# Minibinder design against a carrier domain-containing protein

The target is a carrier domain-containing protein from Acidithiobacillus thiooxidans.

Target sequence: MSYPKTSKLPVVPKAGNSIRRRIGHMLAGFGFQDAPDWPEAHPVDLEALQLVELSLNIEAEFDVDFRDDLIPPHPNLGDFVDMVEAALRQTTVDRQDKRRDMRSY

Starting binder sequence: SNIILGMIENVKKIAEEFAAEIRKLVSEGKTKKAKKLLSDLRDLVDHFREVMTMYIAKGRADSDIKAAYEAKLAYAEKLYNDAKAIVDAN

Predicted starting complex, target first:
């Protein structure tokens, strides 16, 4: 049992790639070599440790506060894309409210 | 929900399963398979520490998460050391 694979440094291709493709490259680091080409409907079947690691990689790549507690059961790639998009919108809001720095979540 | 606390508990359970299988393999004289699984247990424990180190560095771990992590890491290290001792004796 090769459990779990630690992704190397996230090898995310240059600017111009969609959020979906960038997450796919992170998944390739876990051994899913074709994940950059996965459609949004493709299931993302990760062990719990890999899921936490993916969440951390997403935060680093997109510079967002990614809410891993909101990941649905049996997620697909599109669920992660939607969550990143939502996190990017929330990050914009938080930067606008930084002078009222009341909540740390 | 507490995905991180659930993950910490899952790592403990998997480490217990590894340790039990290693003991079984040694008792069956399957030392090469036991050594491979011992290496996999080492990798699991190391990866757990790496991921949790990153998680804690982001400031997202409260005291309950830190306490659960430290306890389960220490326990998993003990499981590894005990399993290693059995493998090394055979």
């Amino acid at each position: 049992m090769s459990y779990p694979k630690t992704s190397k440094l996230p090898v995310v291709p240059k600017a111009g790639n969609s959020i979906r493709r960038r997450i796919g490259h992170m998944l390739a680091g876990f051994g899913f070599q074709d994940a950059p080409d996965w459609p949004e409907a493709h299931p993302v079947d990760l062990e719990a440790l890999q899921l936490v690691e993916l969440s951390l990689n997403i935060e680093a790549e997109f510079d967002v506060d990614f809410r891993d507690d909101l990941i649905p059961p049996h997620p697909n790639l599109g669920d992660f894309v939607d969550m990143v998009e939502a996190a990017l919108r929330q990050t914009t809001v938080d930067r606008q409210d930084k002078r009222r720095d009341m909540r740390s979540y | 929900s507490n995905i991180i606390l659930g993950m910490i508990e899952n790592v403990k359970k998997i480490a217990e399963e590894f340790a039990a299988e290693i003991r079984k393999l040694v008792s069956e004289g399957k030392t090469k398979k036991a050594k491979k699984l011992l290496s996999d247990l080492r990798d699991l424990v190391d990866h757990f520490r790496e991921v949790m180190t990153m998680y804690i560095a982001k400031g997202r771990a409260d005291s309950d998460i830190k306490a659960a992590y430290e306890a389960k890491l220490a326990y998993a290290e003990k499981l590894y050391n005990d399993a290693k001792a059995i493998v090394d004796a055979n």

All structures and effects on binding described here are computed predictions, not experimental measurements.

## Candidate 1

The starting binder receives p.Ile14Val and p.Val51Trp. Ile14, in helix 1, has no stable target contact, while Val51, in helix 2, rests against target Leu49, Val52 and Glu53. The predicted annotation for the pair is much poorer binding. No reliable binding arrangement emerges. Tryptophan may be too bulky for the space valine fills, although the changes are not separated.

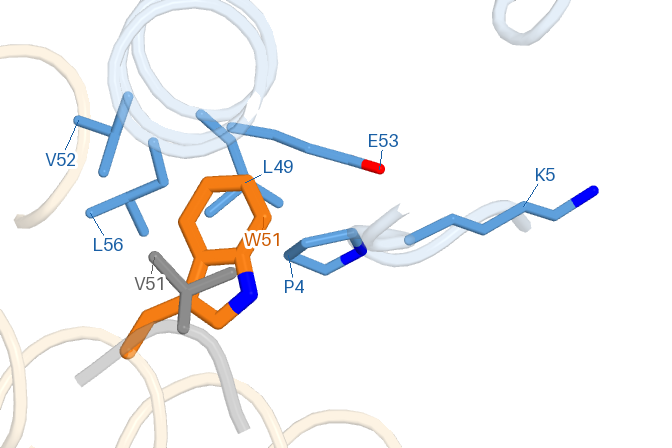
Binder p.Val51Trp near target Leu49, Val52 and Glu53, with the old side chain gray, the new one orange and target residues blue. Dashes in these pictures mark polar contacts in a single prediction; a bond that most other predictions lack is treated as absent in the text.

## Candidate 2

The change p.Ile3Val shortens a helix 1 side chain that touches target Asp69. If it is introduced, binding is expected to stay about the same. Val3 meets target Asp68 and Asp69, and binder Asn10, Val11 and Glu17 pick up contacts with target Ala48, Leu49 and Met1, respectively. The lost methyl group apparently contributes little, and the starting design remains the running best.

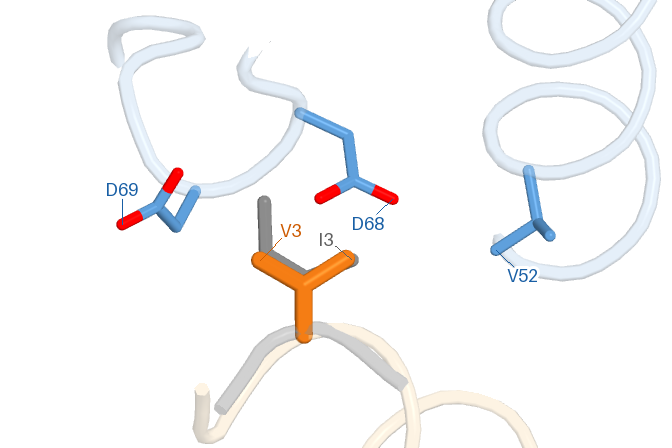
Binder p.Ile3Val near target Val52, Asp68 and Asp69.

## Candidate 3

This candidate combines p.Lys58Asn and p.Arg60Ser. Lys58, in helix 2, lies against target Leu56, and both it and the loop residue Arg60 form salt bridges with target Glu59. Arg60 also hydrogen-bonds to the target's Phe66 backbone. Swapped into the running best, the changes severely impair predicted binding. The binder cannot be placed with confidence, plausibly because short, neutral side chains neither reach this acidic patch nor offset its charge.

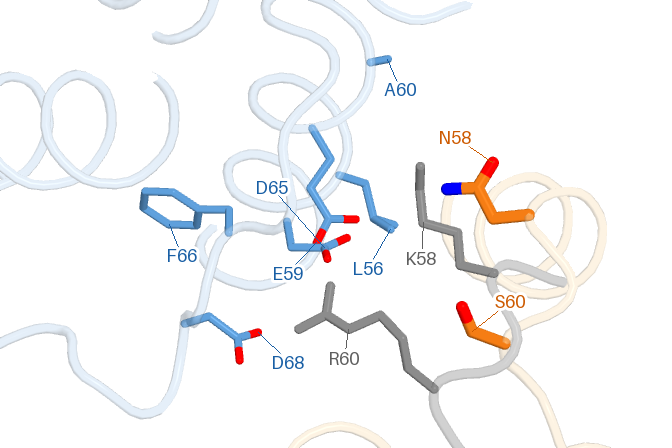
Binder p.Lys58Asn and p.Arg60Ser near target Leu56, Glu59, Asp65 and Phe66.

## Candidate 4

The change p.His47Phe replaces a helix 2 residue that hydrogen-bonds to target Thr6 and Glu53 and also touches Leu49. The computed annotation is that it makes the binder bind far worse. No dependable complex is found. Phenylalanine keeps a flat ring but lacks histidine's nitrogens, so it probably leaves these polar target groups without a partner.

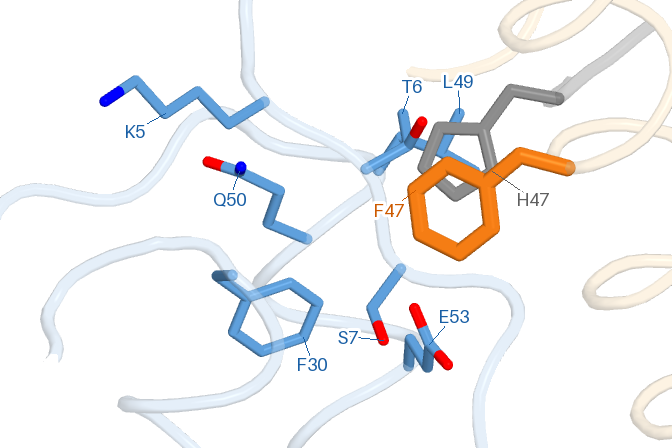
Binder p.His47Phe near target Thr6, Leu49 and Glu53.

## Candidate 5

The changes are p.Asp43Phe in helix 2 and p.Asp64Glu in helix 3, where neither aspartate consistently touches the target. If both are introduced, predicted binding stays roughly level. Phe43 lies against target Lys5 and Thr6, binder Phe18 gains contact with target Tyr3, and Glu64 still has no steady partner. The added packing brings no evident net benefit, and neither change is kept.

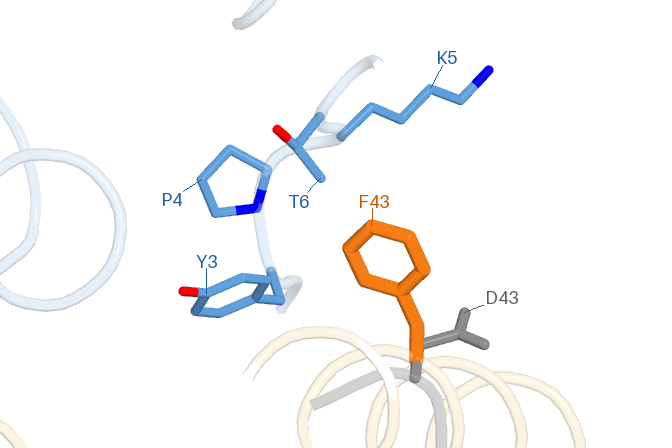
Binder p.Asp43Phe near target Tyr3, Pro4, Lys5 and Thr6.

## Candidate 6

Here p.Phe18Tyr accompanies p.Leu44Thr. Phe18, in helix 1, touches target Met1, and Leu44, in helix 2, touches target Tyr3. Placed in the running best, the pair sharply reduces modelled binding. The binder's position becomes uncertain. Both changes add a hydroxyl to a hydrophobic surface that holds the target's N-terminal segment, and threonine is also shorter, so either could be responsible.

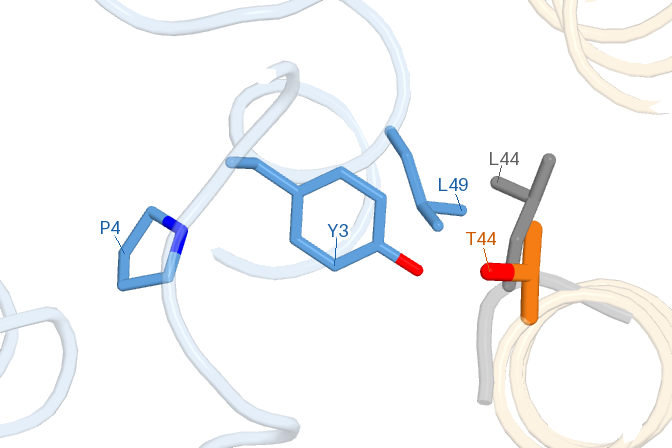
Binder p.Leu44Thr near target Tyr3, Pro4 and Leu49.

## Candidate 7

This candidate carries p.Phe48Ile and p.Arg60Glu. Phe48, in helix 2, only grazes target Leu49, while Arg60 engages target Glu59 and the Phe66 backbone. The annotation for the pair is far weaker predicted binding. No convincing binding mode remains. Glu60 could be repelled by target Glu59 and Asp65, but losing the Phe48 ring might also disturb the binder's own packing.

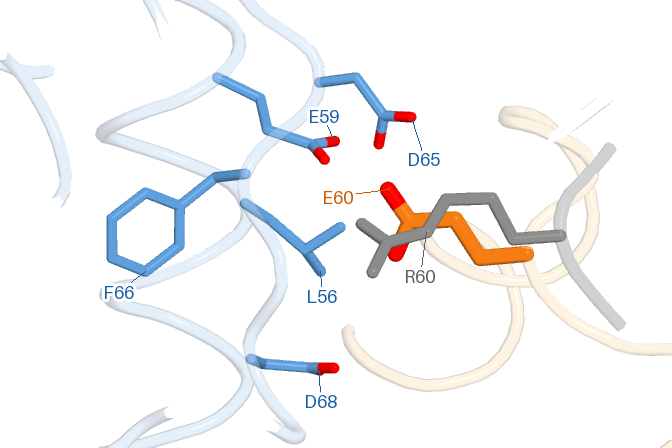
Binder p.Arg60Glu overlaid on the earlier design's pose, near target Glu59, Asp65 and Phe66.

## Candidate 8

The changes p.Leu37Asp and p.Asp43Tyr both fall in helix 2, at residues without a persistent target contact. If they are introduced, binding is predicted to improve. Tyr43 lies along target Tyr3 and Lys5 and hydrogen-bonds to the Thr6 backbone. Asp37 just brushes target Met1, and binder Val11 gains contact with target Leu49. The tyrosine hydroxyl, absent from the phenylalanine of candidate 5, may help anchor the target's N-terminal segment, but the credit cannot be divided. Both changes enter the running best.

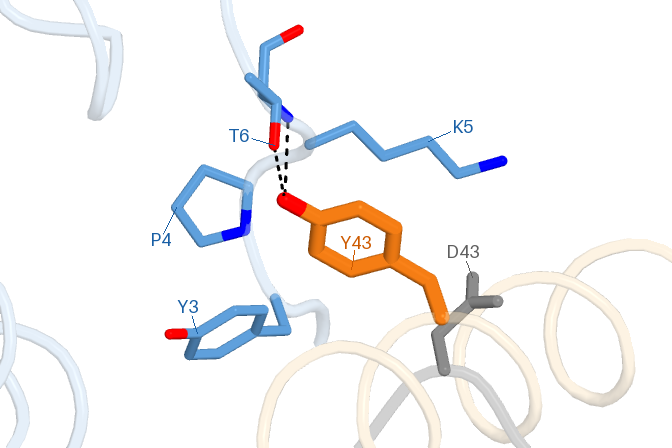
Binder p.Asp43Tyr near target Tyr3, Pro4, Lys5 and Thr6.

## Candidate 9

The change p.Arg60Tyr replaces the loop arginine, which in the running best forms salt bridges with target Glu59 and Asp65. Swapped in, it boosts predicted binding. Tyr60 rests on target Glu59 and hydrogen-bonds to it and to the Phe66 backbone. Binder Lys58 now pairs with target Asp65, and binder Ile3 reaches target Ile71. Position 60 thus seems to need no positive charge if a large hydrogen-bond donor occupies it. The change is carried forward.

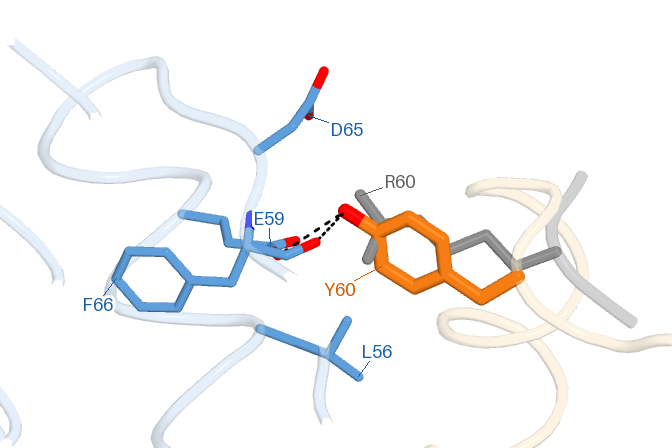
Binder p.Arg60Tyr near target Leu56, Glu59, Asp65 and Phe66.

## Candidate 10

The change p.Lys58Pro replaces the helix 2 lysine that bridges target Glu59 and Asp65. Its predicted annotation is much worse binding. The binder no longer settles into a reliable position. Proline removes the charge facing these carboxylates and may also distort the end of the helix.

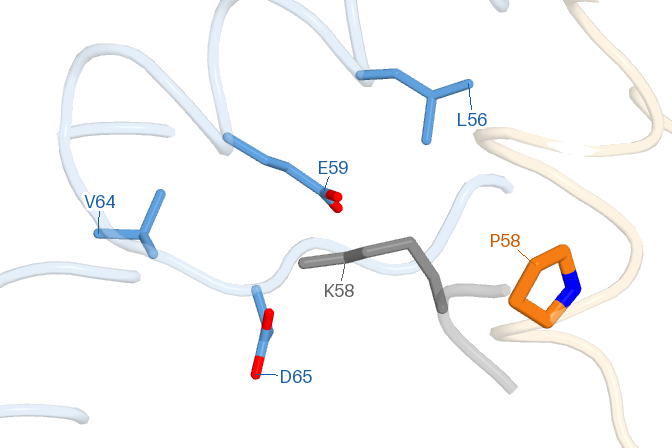
Binder p.Lys58Pro overlaid on the earlier design's pose, near target Leu56, Glu59 and Asp65.

## Candidate 11

The change p.Lys13Gln alters a helix 1 residue with no regular target contact. If it is introduced, binding is expected to remain much the same. Gln13 also stays clear of the target, which probably explains why this charge is dispensable. The running best keeps Lys13.

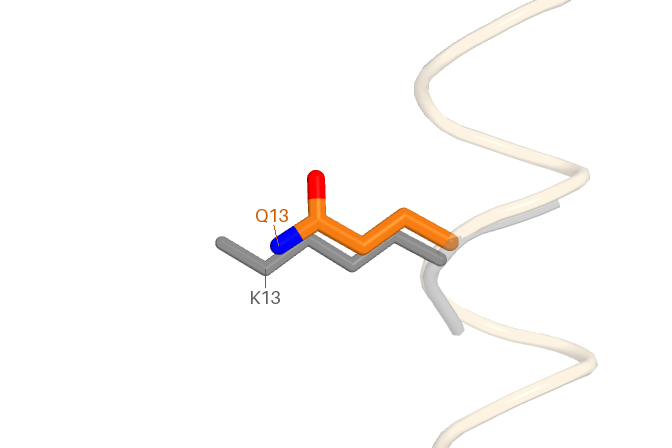
Binder p.Lys13Gln, with no target residue close enough to be drawn.

## Candidate 12

This candidate pairs p.Asp37Glu with p.Lys58His, both in helix 2. Asp37 makes marginal contact with target Met1, and Lys58 forms salt bridges with target Glu59 and Asp65. Swapped into the running best, the pair greatly impairs computed binding. No trustworthy complex results. Histidine is shorter than lysine and mostly neutral, making it the likelier cause, though Glu37 is not tested alone.

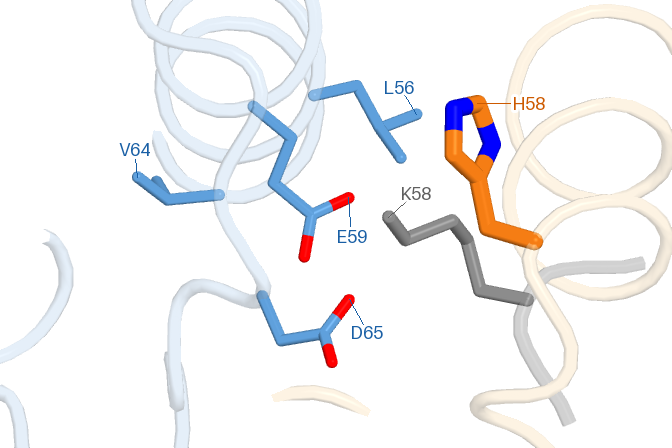
Binder p.Lys58His near target Leu56, Glu59 and Asp65.

## Candidate 13

The change p.Phe18Met replaces a helix 1 ring that now lies against target Met1, Ser2 and Tyr3. The predicted annotation is that the binder binds about as well as before. Met18 retains the contacts with target Met1 and Tyr3, and binder Asp37 hydrogen-bonds to the Met1 backbone. Hydrophobic bulk appears to suffice here without an aromatic ring. The running best keeps Phe18.

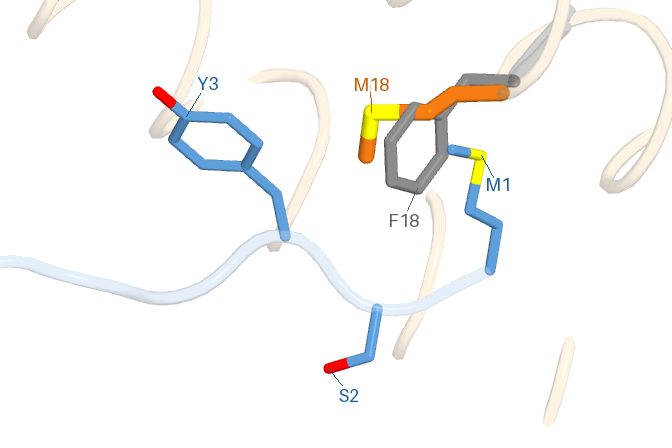
Binder p.Phe18Met near target Met1, Ser2 and Tyr3.

## Candidate 14

The change p.Glu17His affects a helix 1 residue that touches target Met1. If it is introduced, binding is predicted to weaken drastically. The binder's placement is no longer reliable, and the modest contact of Glu17 does not explain so large an effect.

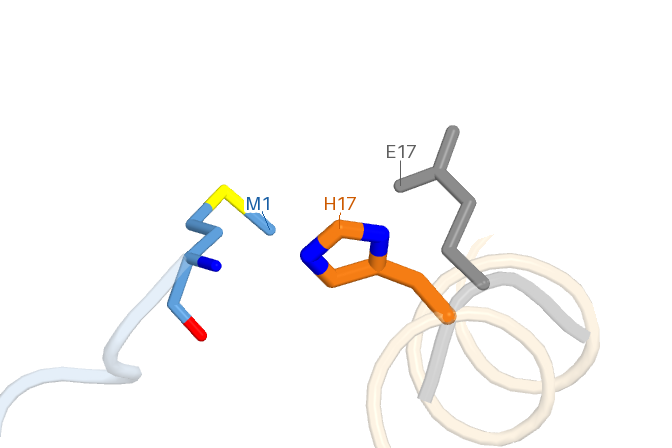
Binder p.Glu17His near target Met1.

## Candidate 15

The change p.Lys58Tyr puts an aromatic ring in place of the lysine paired with target Glu59 and Asp65. Swapped into the running best, it severely impairs predicted binding. No credible binding arrangement is obtained. Tyrosine suits position 60 but not 58, where every replacement tried removes a long, positively charged side chain that this acidic patch seems to require.

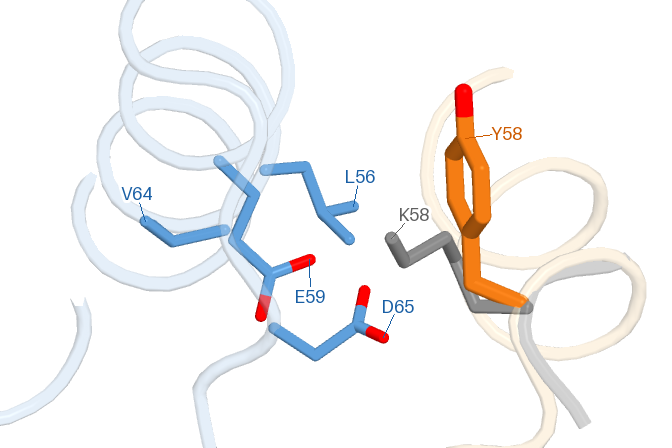
Binder p.Lys58Tyr overlaid on the earlier design's pose, near target Leu56, Glu59 and Asp65.

## Candidate 16

The change p.Ile3Phe enlarges the helix 1 residue that now touches target Ile71. The computed annotation is that it makes the binder bind better. Phe3 keeps that contact and extends to target Ala48, Leu51 and Val52. The ring probably fills a hydrophobic hollow that isoleucine and valine are too small to occupy fully. The change joins the running best.

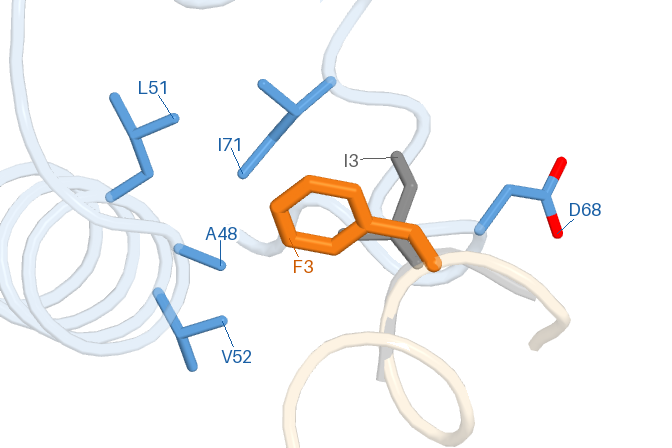
Binder p.Ile3Phe near target Ala48, Leu51, Val52 and Ile71.

## Candidate 17

The change p.Met54Arg replaces a helix 2 residue that leans on target Leu56. If it is introduced, binding is expected to improve. Arg54 preserves the contact with target Leu56 and adds a hydrogen bond to Asn57. Its aliphatic stem appears to stand in for methionine, while its charged tip may suit the generally acidic surroundings. The change is carried forward.

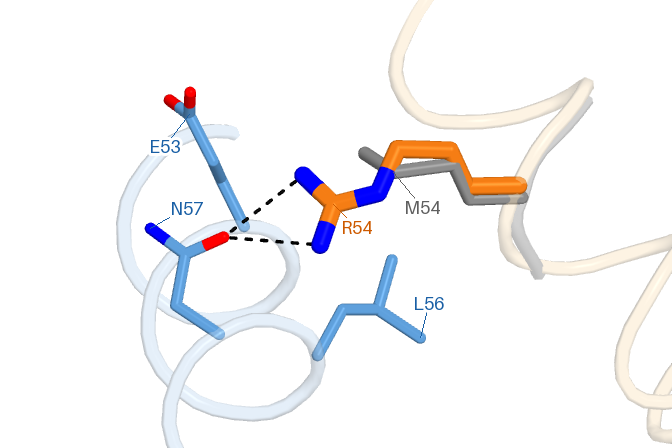
Binder p.Met54Arg near target Glu53, Leu56 and Asn57.

## Candidate 18

The change p.Arg54Glu reverses the charge of the residue that touches target Leu56 and hydrogen-bonds to Asn57. Swapped into the running best, it impairs predicted binding. Glu54 still meets target Leu56, but the bond to Asn57 is gone. That loss, perhaps with repulsion from nearby target Glu53, is the likely reason, and Arg54 stays.

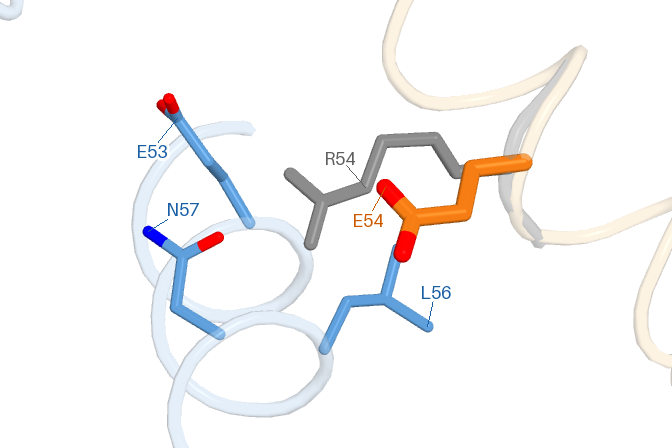
Binder p.Arg54Glu near target Glu53, Leu56 and Asn57.

## Best design and target preferences

Candidate 17 is the best design overall, carrying p.Ile3Phe, p.Leu37Asp, p.Asp43Tyr, p.Met54Arg and p.Arg60Tyr. It is predicted to bind far better than the starting design, and its interface is modelled with confidence.

Final binder sequence: SNFILGMIENVKKIAEEFAAEIRKLVSEGKTKKAKKDLSDLRYLVDHFREVMTRYIAKGYADSDIKAAYEAKLAYAEKLYNDAKAIVDAN

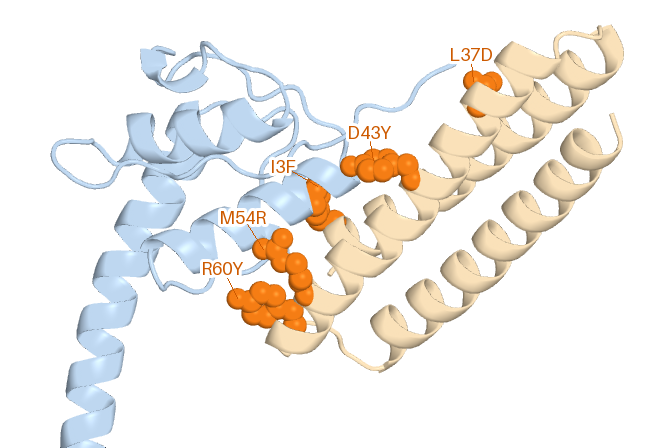
The final complex, with the target pale blue, the binder pale orange and side chains that differ from the start shown as orange spheres.

The predictions favor a hydrophobic center over target Ala48, Leu49, Leu51 and Val52, covered by binder Phe3, Ile4, Met7, Val11, Phe48 and Val51. Position 3 benefits from a large aromatic ring, whereas position 51 probably needs to stay compact. Alongside them, binder His47 supplies a polar ring that hydrogen-bonds to target Glu53.

At the acidic edge, the predictions favor binder Lys58 facing target Glu59 and Asp65, with tyrosine at position 60 as a neutral hydrogen-bond donor. Binder Tyr55 bonds to target Asp68, and arginine at position 54 spans target Leu56 and Asn57.

Along the target's N-terminal segment, they favor keeping binder Glu17 and Leu44, with a bulky hydrophobic residue, phenylalanine or methionine, at position 18. Binder Tyr43, whose benefit is seen only together with Asp37, adds packing and a backbone hydrogen bond, while binder Asp40 pairs with target Lys5.

The predictions disfavor replacing Lys58, removing the hydrogen-bonding ability of His47, and placing histidine at position 17 or glutamate at position 54. On the weaker evidence of paired changes, they also argue against tryptophan at position 51, serine or glutamate at position 60, and added polarity at positions 18 and 44.